Mutating a minibinder against a NifX-family protein

Target sequence: MDDGFKIAVASSDGVVINKHFGKSRVFRIYSVDEDERVHFEEVRHVTPVCEGGEHDEDRLDQNLQELSDCRYLLVARIGSEAYLRAEHYGIESYELPGLIDESIDRLIKFIKIQNLFTKKG

Starting binder sequence: QLSSAEARFREKYEKIISKALEKFRKLVKKVKSGKATKKTIEELKEIFKMLIELIKIFEFIRPFFESQ

In silico complex, binder last:
């Protein structure tokens, strides 16, 4: 049933997932096809949510809208408000710091197992 | 003092590992009662593979389980 999905990754160097969502200036976009093969697609640039001062709600929504075609978001850290707001956009966030390749692989295996035990309505 | 993301990941993991362990327990019961079939053995192989992957994931999220 899955015809593919995208993963947004908070990485400053393209090697490790090392950024807090709110401090990220770039997101690397990966796609996962029906055969579970991972492809790097593009880099998307945003203004960090946390640099907007205490009135950063508009920036949070703008950045999440920029990522709204992604089903998953991998970060080193994400605050509770951003986490819940991302879920509103249909984005599942995971704090999986470490090598990008390994963290994506772990995510794919985890969601695959999760789907096996989830009742389909 | 877990964030929403950490707490949610822990919750998802706890639900999955509990279901996997219950399935494992039921399969072992079939073996112990002499009711295991070829299908039972195949399911045991698959549940072991799944548990190994979950253990690898647990090493990654272990800090989320330190309180209590």
């Amino acid at each position: 049933m899955d015809d593919g999905f995208k993963i947004a990754v908070a990485s400053s160097d393209g090697v490790v997932i090392n950024k807090h969502f709110g401090k990220s200036r770039v997101f690397r976009i990966y796609s996962v096809d029906e055969d579970e093969r991972v492809h790097f697609e593009e880099v998307r640039h945003v203004t960090p949510v946390c640099e907007g001062g205490e009135h950063d709600e508009d920036r949070l929504d703008q950045n999440l809208q920029e990522l709204s075609d992604c089903r998953y978001l991998l970060v080193a850290r994400i605050g509770s408000e951003a986490y819940l707001r991302a879920e509103h956009y249909g984005i599942e966030s995971y704090e999986l710091p470490g090598l990008i390749d390994e963290s994506i692989d772990r995510l794919i295996k985890f969601i695959k197992i999760q789907n096996l035990f989830t009742k389909k309505g | 003092q877990l964030s929403s993301a950490e707490a949610r990941f822990r919750e998802k993991y706890e639900k999955i590992i509990s279901k996997a362990l219950e399935k494992f327990r039921k399969l072992v019961k079939k073996v112990k009662s002499g009711k295991a079939t070829k299908k039972t053995i195949e399911e045991l192989k698959e549940i072991f593979k799944m548990l190994i992957e979950l253990i690898k994931i647990f090493e990654f999220i272990r800090p989320f389980f330190e309180s209590q």

The target is a predicted Fe-Mo cluster-binding protein of the NifX family, from Eubacteriales. At the site, one helix presents Arg106, Lys109, Phe110, Ile113, Gln114 and Phe117. Beside it lie a strand carrying Glu92, Tyr94 and Glu95, a loop with Leu96 and Pro97, and another helix with Ser80 and Tyr83. The binder lays two helices across this surface. It has 68 residues, and every higher-numbered residue named here belongs to the target.

All structures and binding effects described here are predicted by a model, and none is an experimental result. Each trial mutates the template, meaning the best design so far, and is compared with it.

Trial 1 makes Lys19Arg in the binder's first helix, where the lysine rests against the target's Phe117. The mutation is predicted to be neutral for binding. Arginine keeps that contact and adds a hydrogen bond to the Phe117 backbone, perhaps worth little because water can satisfy the same groups. The template keeps lysine.

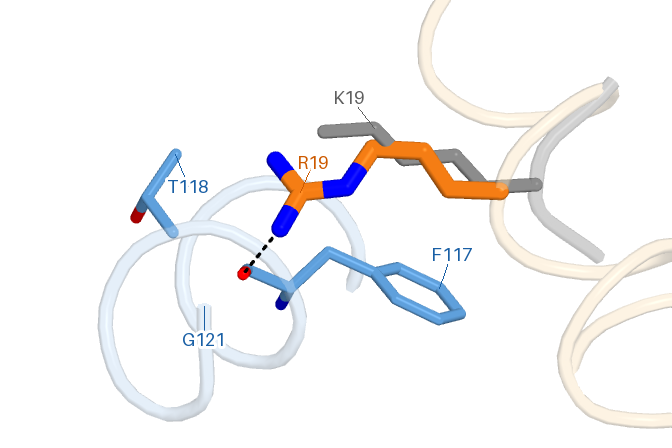
Lys19Arg near Phe117 and Thr118, with the old side chain in gray, the new one in orange and target residues in blue. Only one of the repeated predictions is pictured each time, with dashes for its possible hydrogen bonds; a bond that most other predictions lack is treated as absent in the text.

Trial 2 makes Ile16Leu, a turn earlier, where the isoleucine touches Phe110 and Gln114. The model expects binding to hold. Leucine keeps both partners and also reaches Ile113, but the two isomers probably offer much the same nonpolar surface. The template is unchanged.

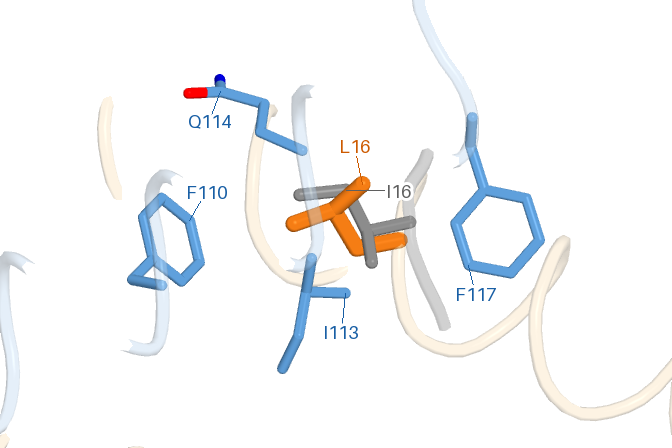
Ile16Leu with the target's Phe110, Ile113, Gln114 and Phe117.

Trial 3 makes Leu54Phe in the second helix, where the leucine lies against Ile113. Computed binding falls far below that of the template. The model cannot place this binder reliably, so there are no new contacts to read. Plausibly, the rigid ring is too large for the space that leucine fills. Leucine stays.

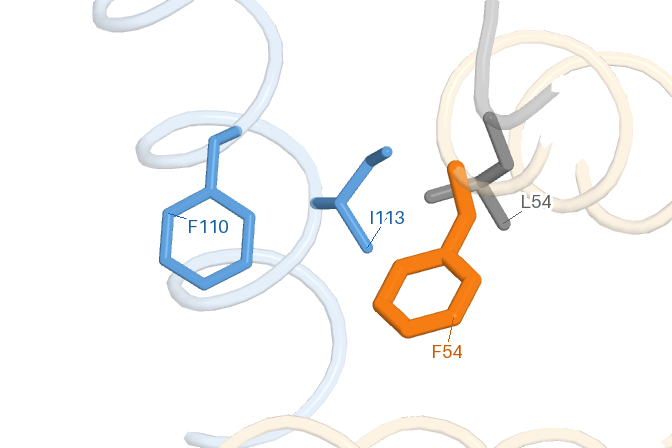
Leu54Phe with the target's Phe110 and Ile113.

Trial 4 makes Ala20Val in the first helix, where the alanine's methyl group meets Phe117. Once valine is introduced, the predicted interaction strengthens. Valine touches the same ring and likely covers more of it. Nearby, Ile16 gains Ile113 while Tyr13 slips off Phe110. Val20 enters the template.

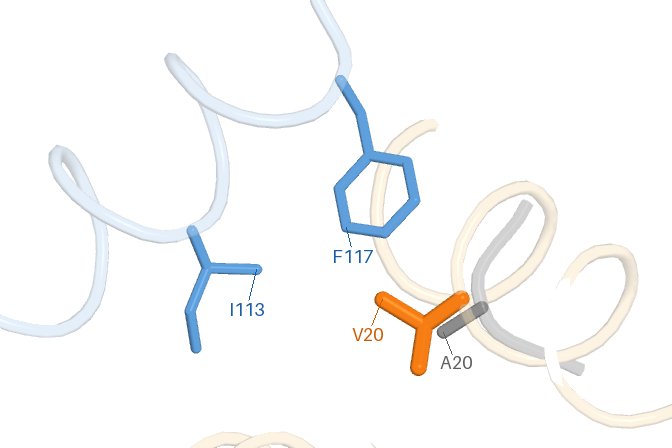
Ala20Val with the target's Ile113 and Phe117.

Trial 5 makes Ser4Phe at the start of the first helix. The serine hydrogen-bonds to Ser80 and touches Tyr83. The mutation is favorable for predicted binding. Phenylalanine gives up the hydrogen bonding but lies across Ser80, Tyr83 and Leu84, while Ser3 gains a hydrogen bond to Glu95 and Tyr13 returns to Phe110. Burying this largely nonpolar patch seems to be worth more than the serine's polar contacts. Phe4 is carried forward.

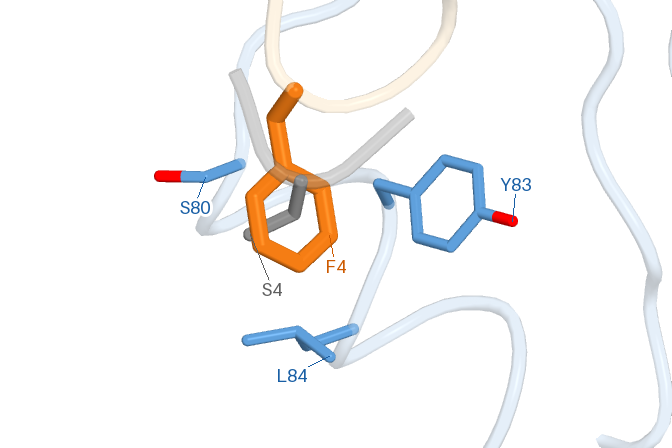
Ser4Phe with the target's Ser80, Tyr83 and Leu84.

Trial 6 combines Lys12Ala with Lys19Arg. Lys12, in the first helix, forms a salt bridge with Glu92, hydrogen-bonds to Tyr94 and touches Phe110; Lys19 contacts the ring and backbone of Phe117. The model expects binding to fall. Ala12 retains only Phe110, whereas Arg19 keeps the lysine's contacts. Since Lys19Arg alone made no clear difference earlier, the lost polar contacts at position 12 are the likelier cause. Neither mutation is kept.

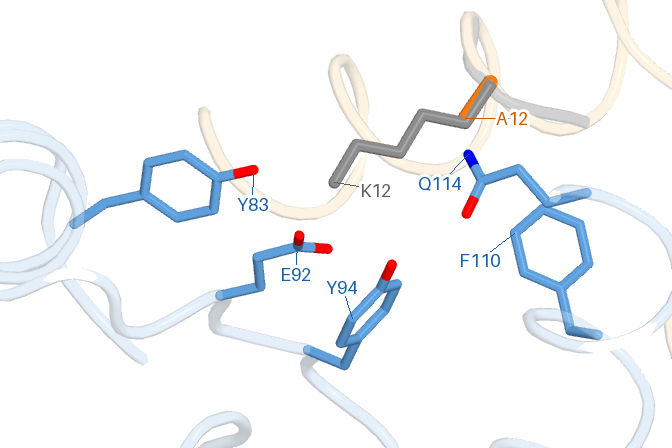
Lys12Ala with the target's Glu92, Tyr94 and Phe110.

Trial 7 makes Glu6Asn, Phe9Gln and Val20Ile, all in the first helix. Glu6 pairs with Arg77 but sits near the like-charged Glu95, Phe9 touches Tyr94 and Phe110, and Val20 meets Phe117. The prediction places this variant far below the template. Asn6 loses the salt bridge, and Ile20 still meets Phe117. Gln9 stays on Tyr94 and hydrogen-bonds to the Glu95 backbone, but leaves Phe110. An amide may be a poor substitute for a ring between aromatic neighbors, though the three effects cannot be separated. The template stands.

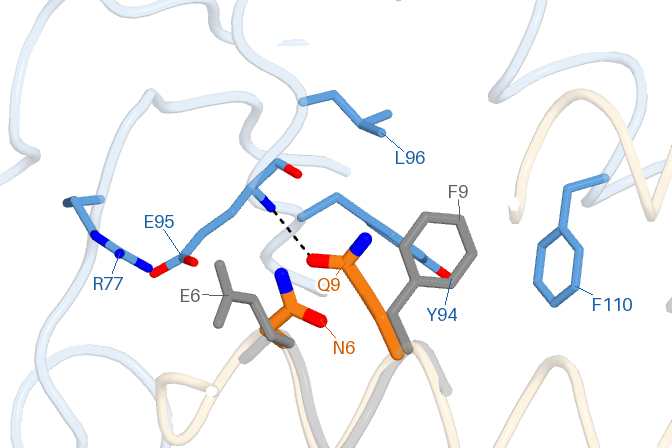
Phe9Gln and Glu6Asn with the target's Arg77, Tyr94, Glu95 and Phe110.

Trial 8 makes Met50Asn and Phe60Tyr in the second helix. Met50 touches Ile113, Leu116 and Phe117, and Phe60 touches Leu96 and Arg106. With the pair in place, the modelled interaction strengthens. Asn50 retains only Phe117. Tyr60 lies against Glu102, Ser103 and Arg106 and hydrogen-bonds to the side chain and backbone of Ser103. A hydroxyl suits this polar patch and may explain the gain, but neither mutation is tested alone. Both enter the template.

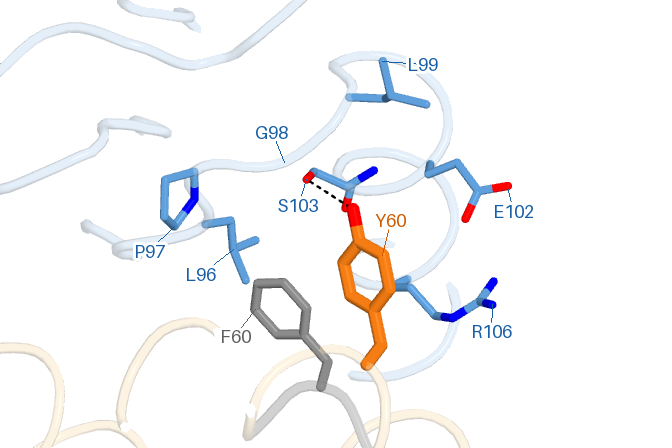
Phe60Tyr with the target's Leu96, Glu102, Ser103 and Arg106.

Trial 9 combines Ala5Leu with Leu54Asp. Ala5, in the first helix, sits against Tyr83 and Glu95, and Leu54 against Ile113. The combination is strongly unfavorable for predicted binding, and no dependable complex emerges. Leucine may crowd a space suited to a methyl group, and aspartate would press a charge against a nonpolar surface. Either could be responsible, and both are discarded.

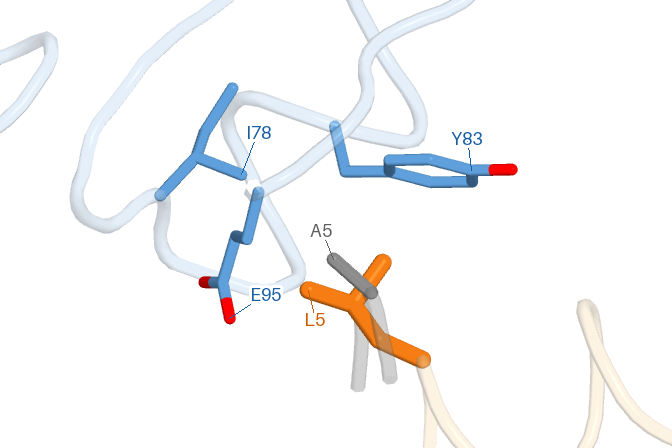
Ala5Leu with the target's Ile78, Tyr83 and Glu95.

Trial 10 makes Glu53Gln and Tyr60His in the second helix. Glu53 forms a salt bridge with Lys109 and touches Ile113, while Tyr60 contacts Glu102, Ser103 and Arg106. The model expects binding to fall. The uncharged Gln53 only grazes its former partners, and His60 keeps just Arg106, probably being too short to reach Ser103. Both losses may contribute, and the template is retained.

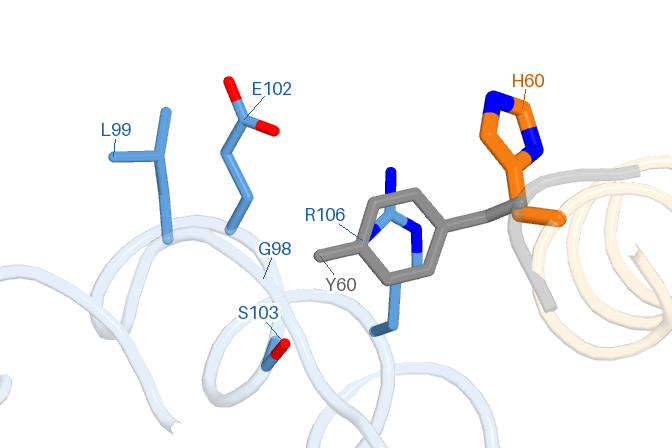
Tyr60His with the target's Glu102, Ser103 and Arg106.

Trial 11 combines Ala5Leu with Glu53Lys, changing the alanine against Tyr83 and Glu95 and the glutamate paired with Lys109. In predicted binding, the variant lands far below the template, and its position on the target is uncertain. Lys53 would face a like charge. Ala5Leu has now appeared in two such variants, which casts suspicion on it, but each time with another plausible cause. Neither mutation is kept.

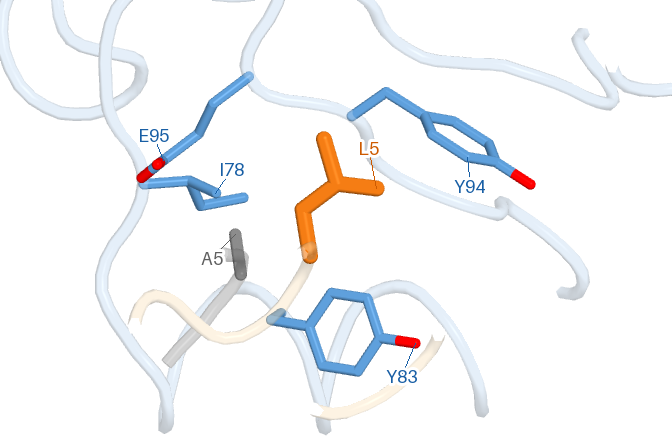
Ala5Leu with the target's Tyr83, Tyr94 and Glu95.

Trial 12 makes Tyr13His in the first helix, where the tyrosine only brushes Phe110. Once histidine is introduced, the predicted interaction weakens greatly. His13 actually packs against Phe110 and Lys23 gains Phe117, but the distant Tyr60 loses Glu102 and part of its hold on Ser103. The local contacts do not explain so large a drop; Tyr13 may help position the binder's helices. It stays.

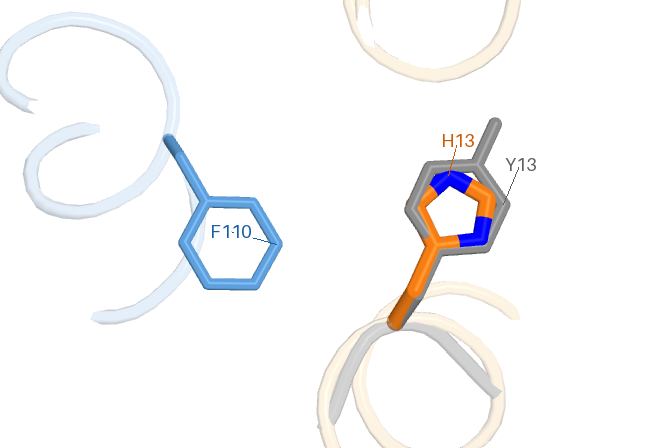
Tyr13His with the target's Phe110.

Trial 13 makes Lys12Met, replacing the lysine that contacts Glu92, Tyr94 and Phe110. The mutation is computed to be unfavorable for binding. Methionine packs against both aromatic rings but forms neither the salt bridge nor the hydrogen bond, and several second-helix contacts are lost. Together with the alanine variant, this suggests that a long chain is insufficient without the charged tip. Lysine stays.

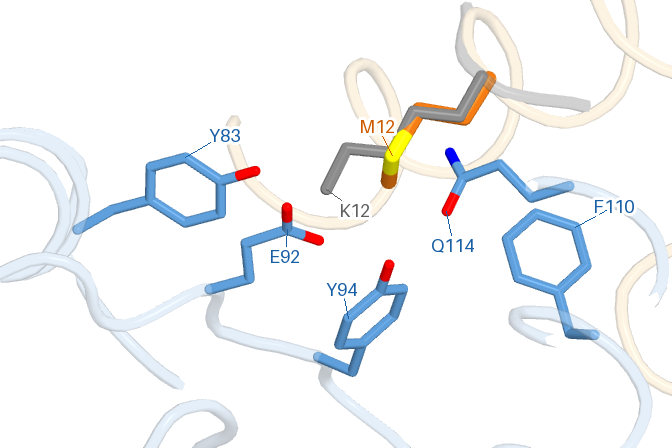
Lys12Met with the target's Glu92, Tyr94 and Phe110.

Trial 14 makes Ile16Thr and Ile47Val. Ile16 touches Phe110 and Gln114, and Ile47, in the second helix, touches Phe117. The model expects binding to rise. Thr16 meets Phe110 and Ile113, and Val47 stays on Phe117. Tyr13 and Leu54 gain Phe110 and Lys23 gains Phe117, although Lys12 loses its hydrogen bond to Tyr94. Slightly smaller side chains may let the helices settle closer, but the credit cannot be divided. Both are carried forward.

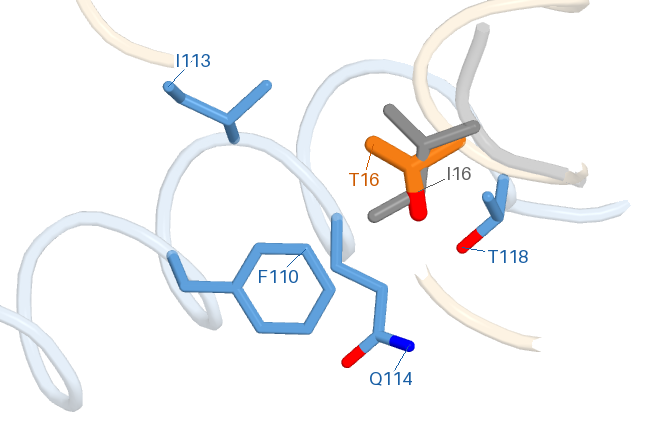
Ile16Thr with the target's Phe110, Ile113 and Gln114.

Trial 15 combines Glu6Asp with Leu54Asp. Glu6 lies near the like-charged Glu95, and Leu54 now touches both Phe110 and Ile113. The prediction puts the variant far below the template, with no trustworthy binding arrangement. Glu6Asp preserves the charge, so burying aspartate at position 54 is the likelier problem. With the phenylalanine result, this suggests that both size and nonpolar character matter there. The template stands.

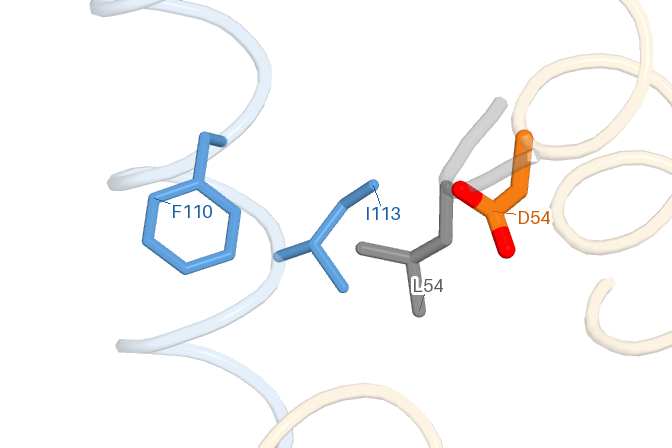
Leu54Asp laid onto the template's pose, with the target's Phe110 and Ile113.

Trial 16 makes Lys56Asp, Phe65Trp and Ser67Ala in the second helix. Lys56 grazes Arg106, and the other two have no consistent target contact. With these mutations, the predicted interaction strengthens. Asp56 forms a salt bridge with Arg106, and Ile57 also reaches that arginine, while Glu53 lets go of Lys109 and Ile113. Trp65 and Ala67 make no lasting contact. Turning repulsion into attraction is the likeliest reason, though it is not isolated. All three are kept.

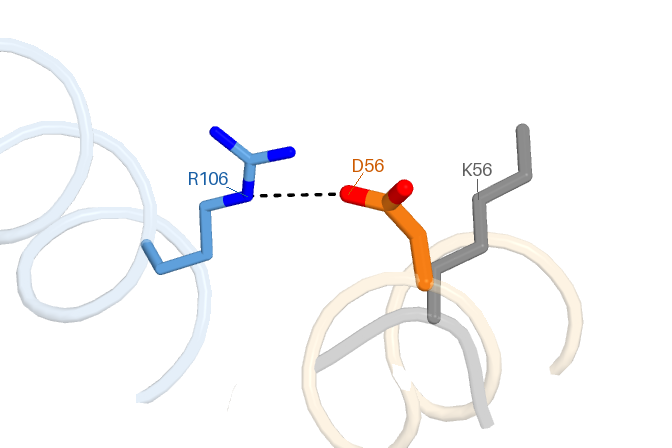
Lys56Asp with the target's Arg106.

This template is the best design overall. Its predicted binding is far better than that of the starting design, and the model is confident of its interface.

Final binder sequence: QLSFAEARFREKYEKTISKVLEKFRKLVKKVKSGKATKKTIEELKEVFKNLIELIDIFEYIRPFWEAQ

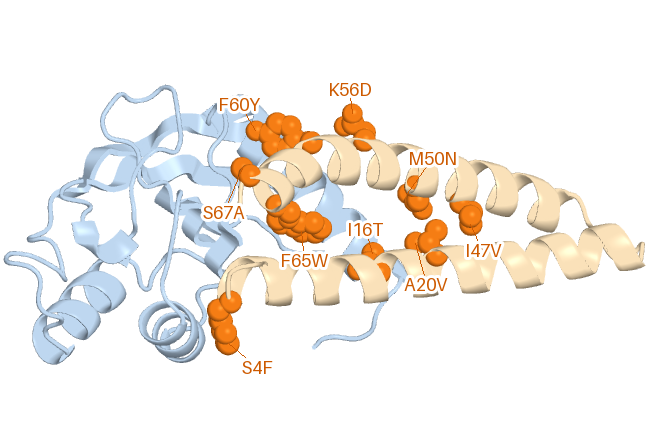
The final complex, with the target in pale blue, the binder in pale orange and side chains that differ from the start as orange spheres.

The predictions favor a binder that covers the target's Phe110, Ile113 and Phe117 with closely fitted side chains: leucine at binder position 54, valine at 20 and, with less direct evidence, phenylalanine at 9 and threonine at 16 alongside valine at 47. At one end of the site, they favor an aromatic ring at position 4 over Tyr83 and Leu84, probably with a small residue at 5. Around this core, they favor complementary polar groups: lysine at 12 for Glu92 and, judging from combined mutations, aspartate at 56 for Arg106 and tyrosine at 60 for Ser103. Tyr13 is worth keeping despite its modest contact.

The predictions argue against a ring or a charge at position 54, an uncharged residue at 12 and histidine at 13. More tentatively, they discourage bulk at 5, a polar residue at 9 and a positive charge facing Arg106 or Lys109. The salt bridge from Glu53 appears dispensable in the final design, and an added contact, as at 19, does not by itself improve predicted binding.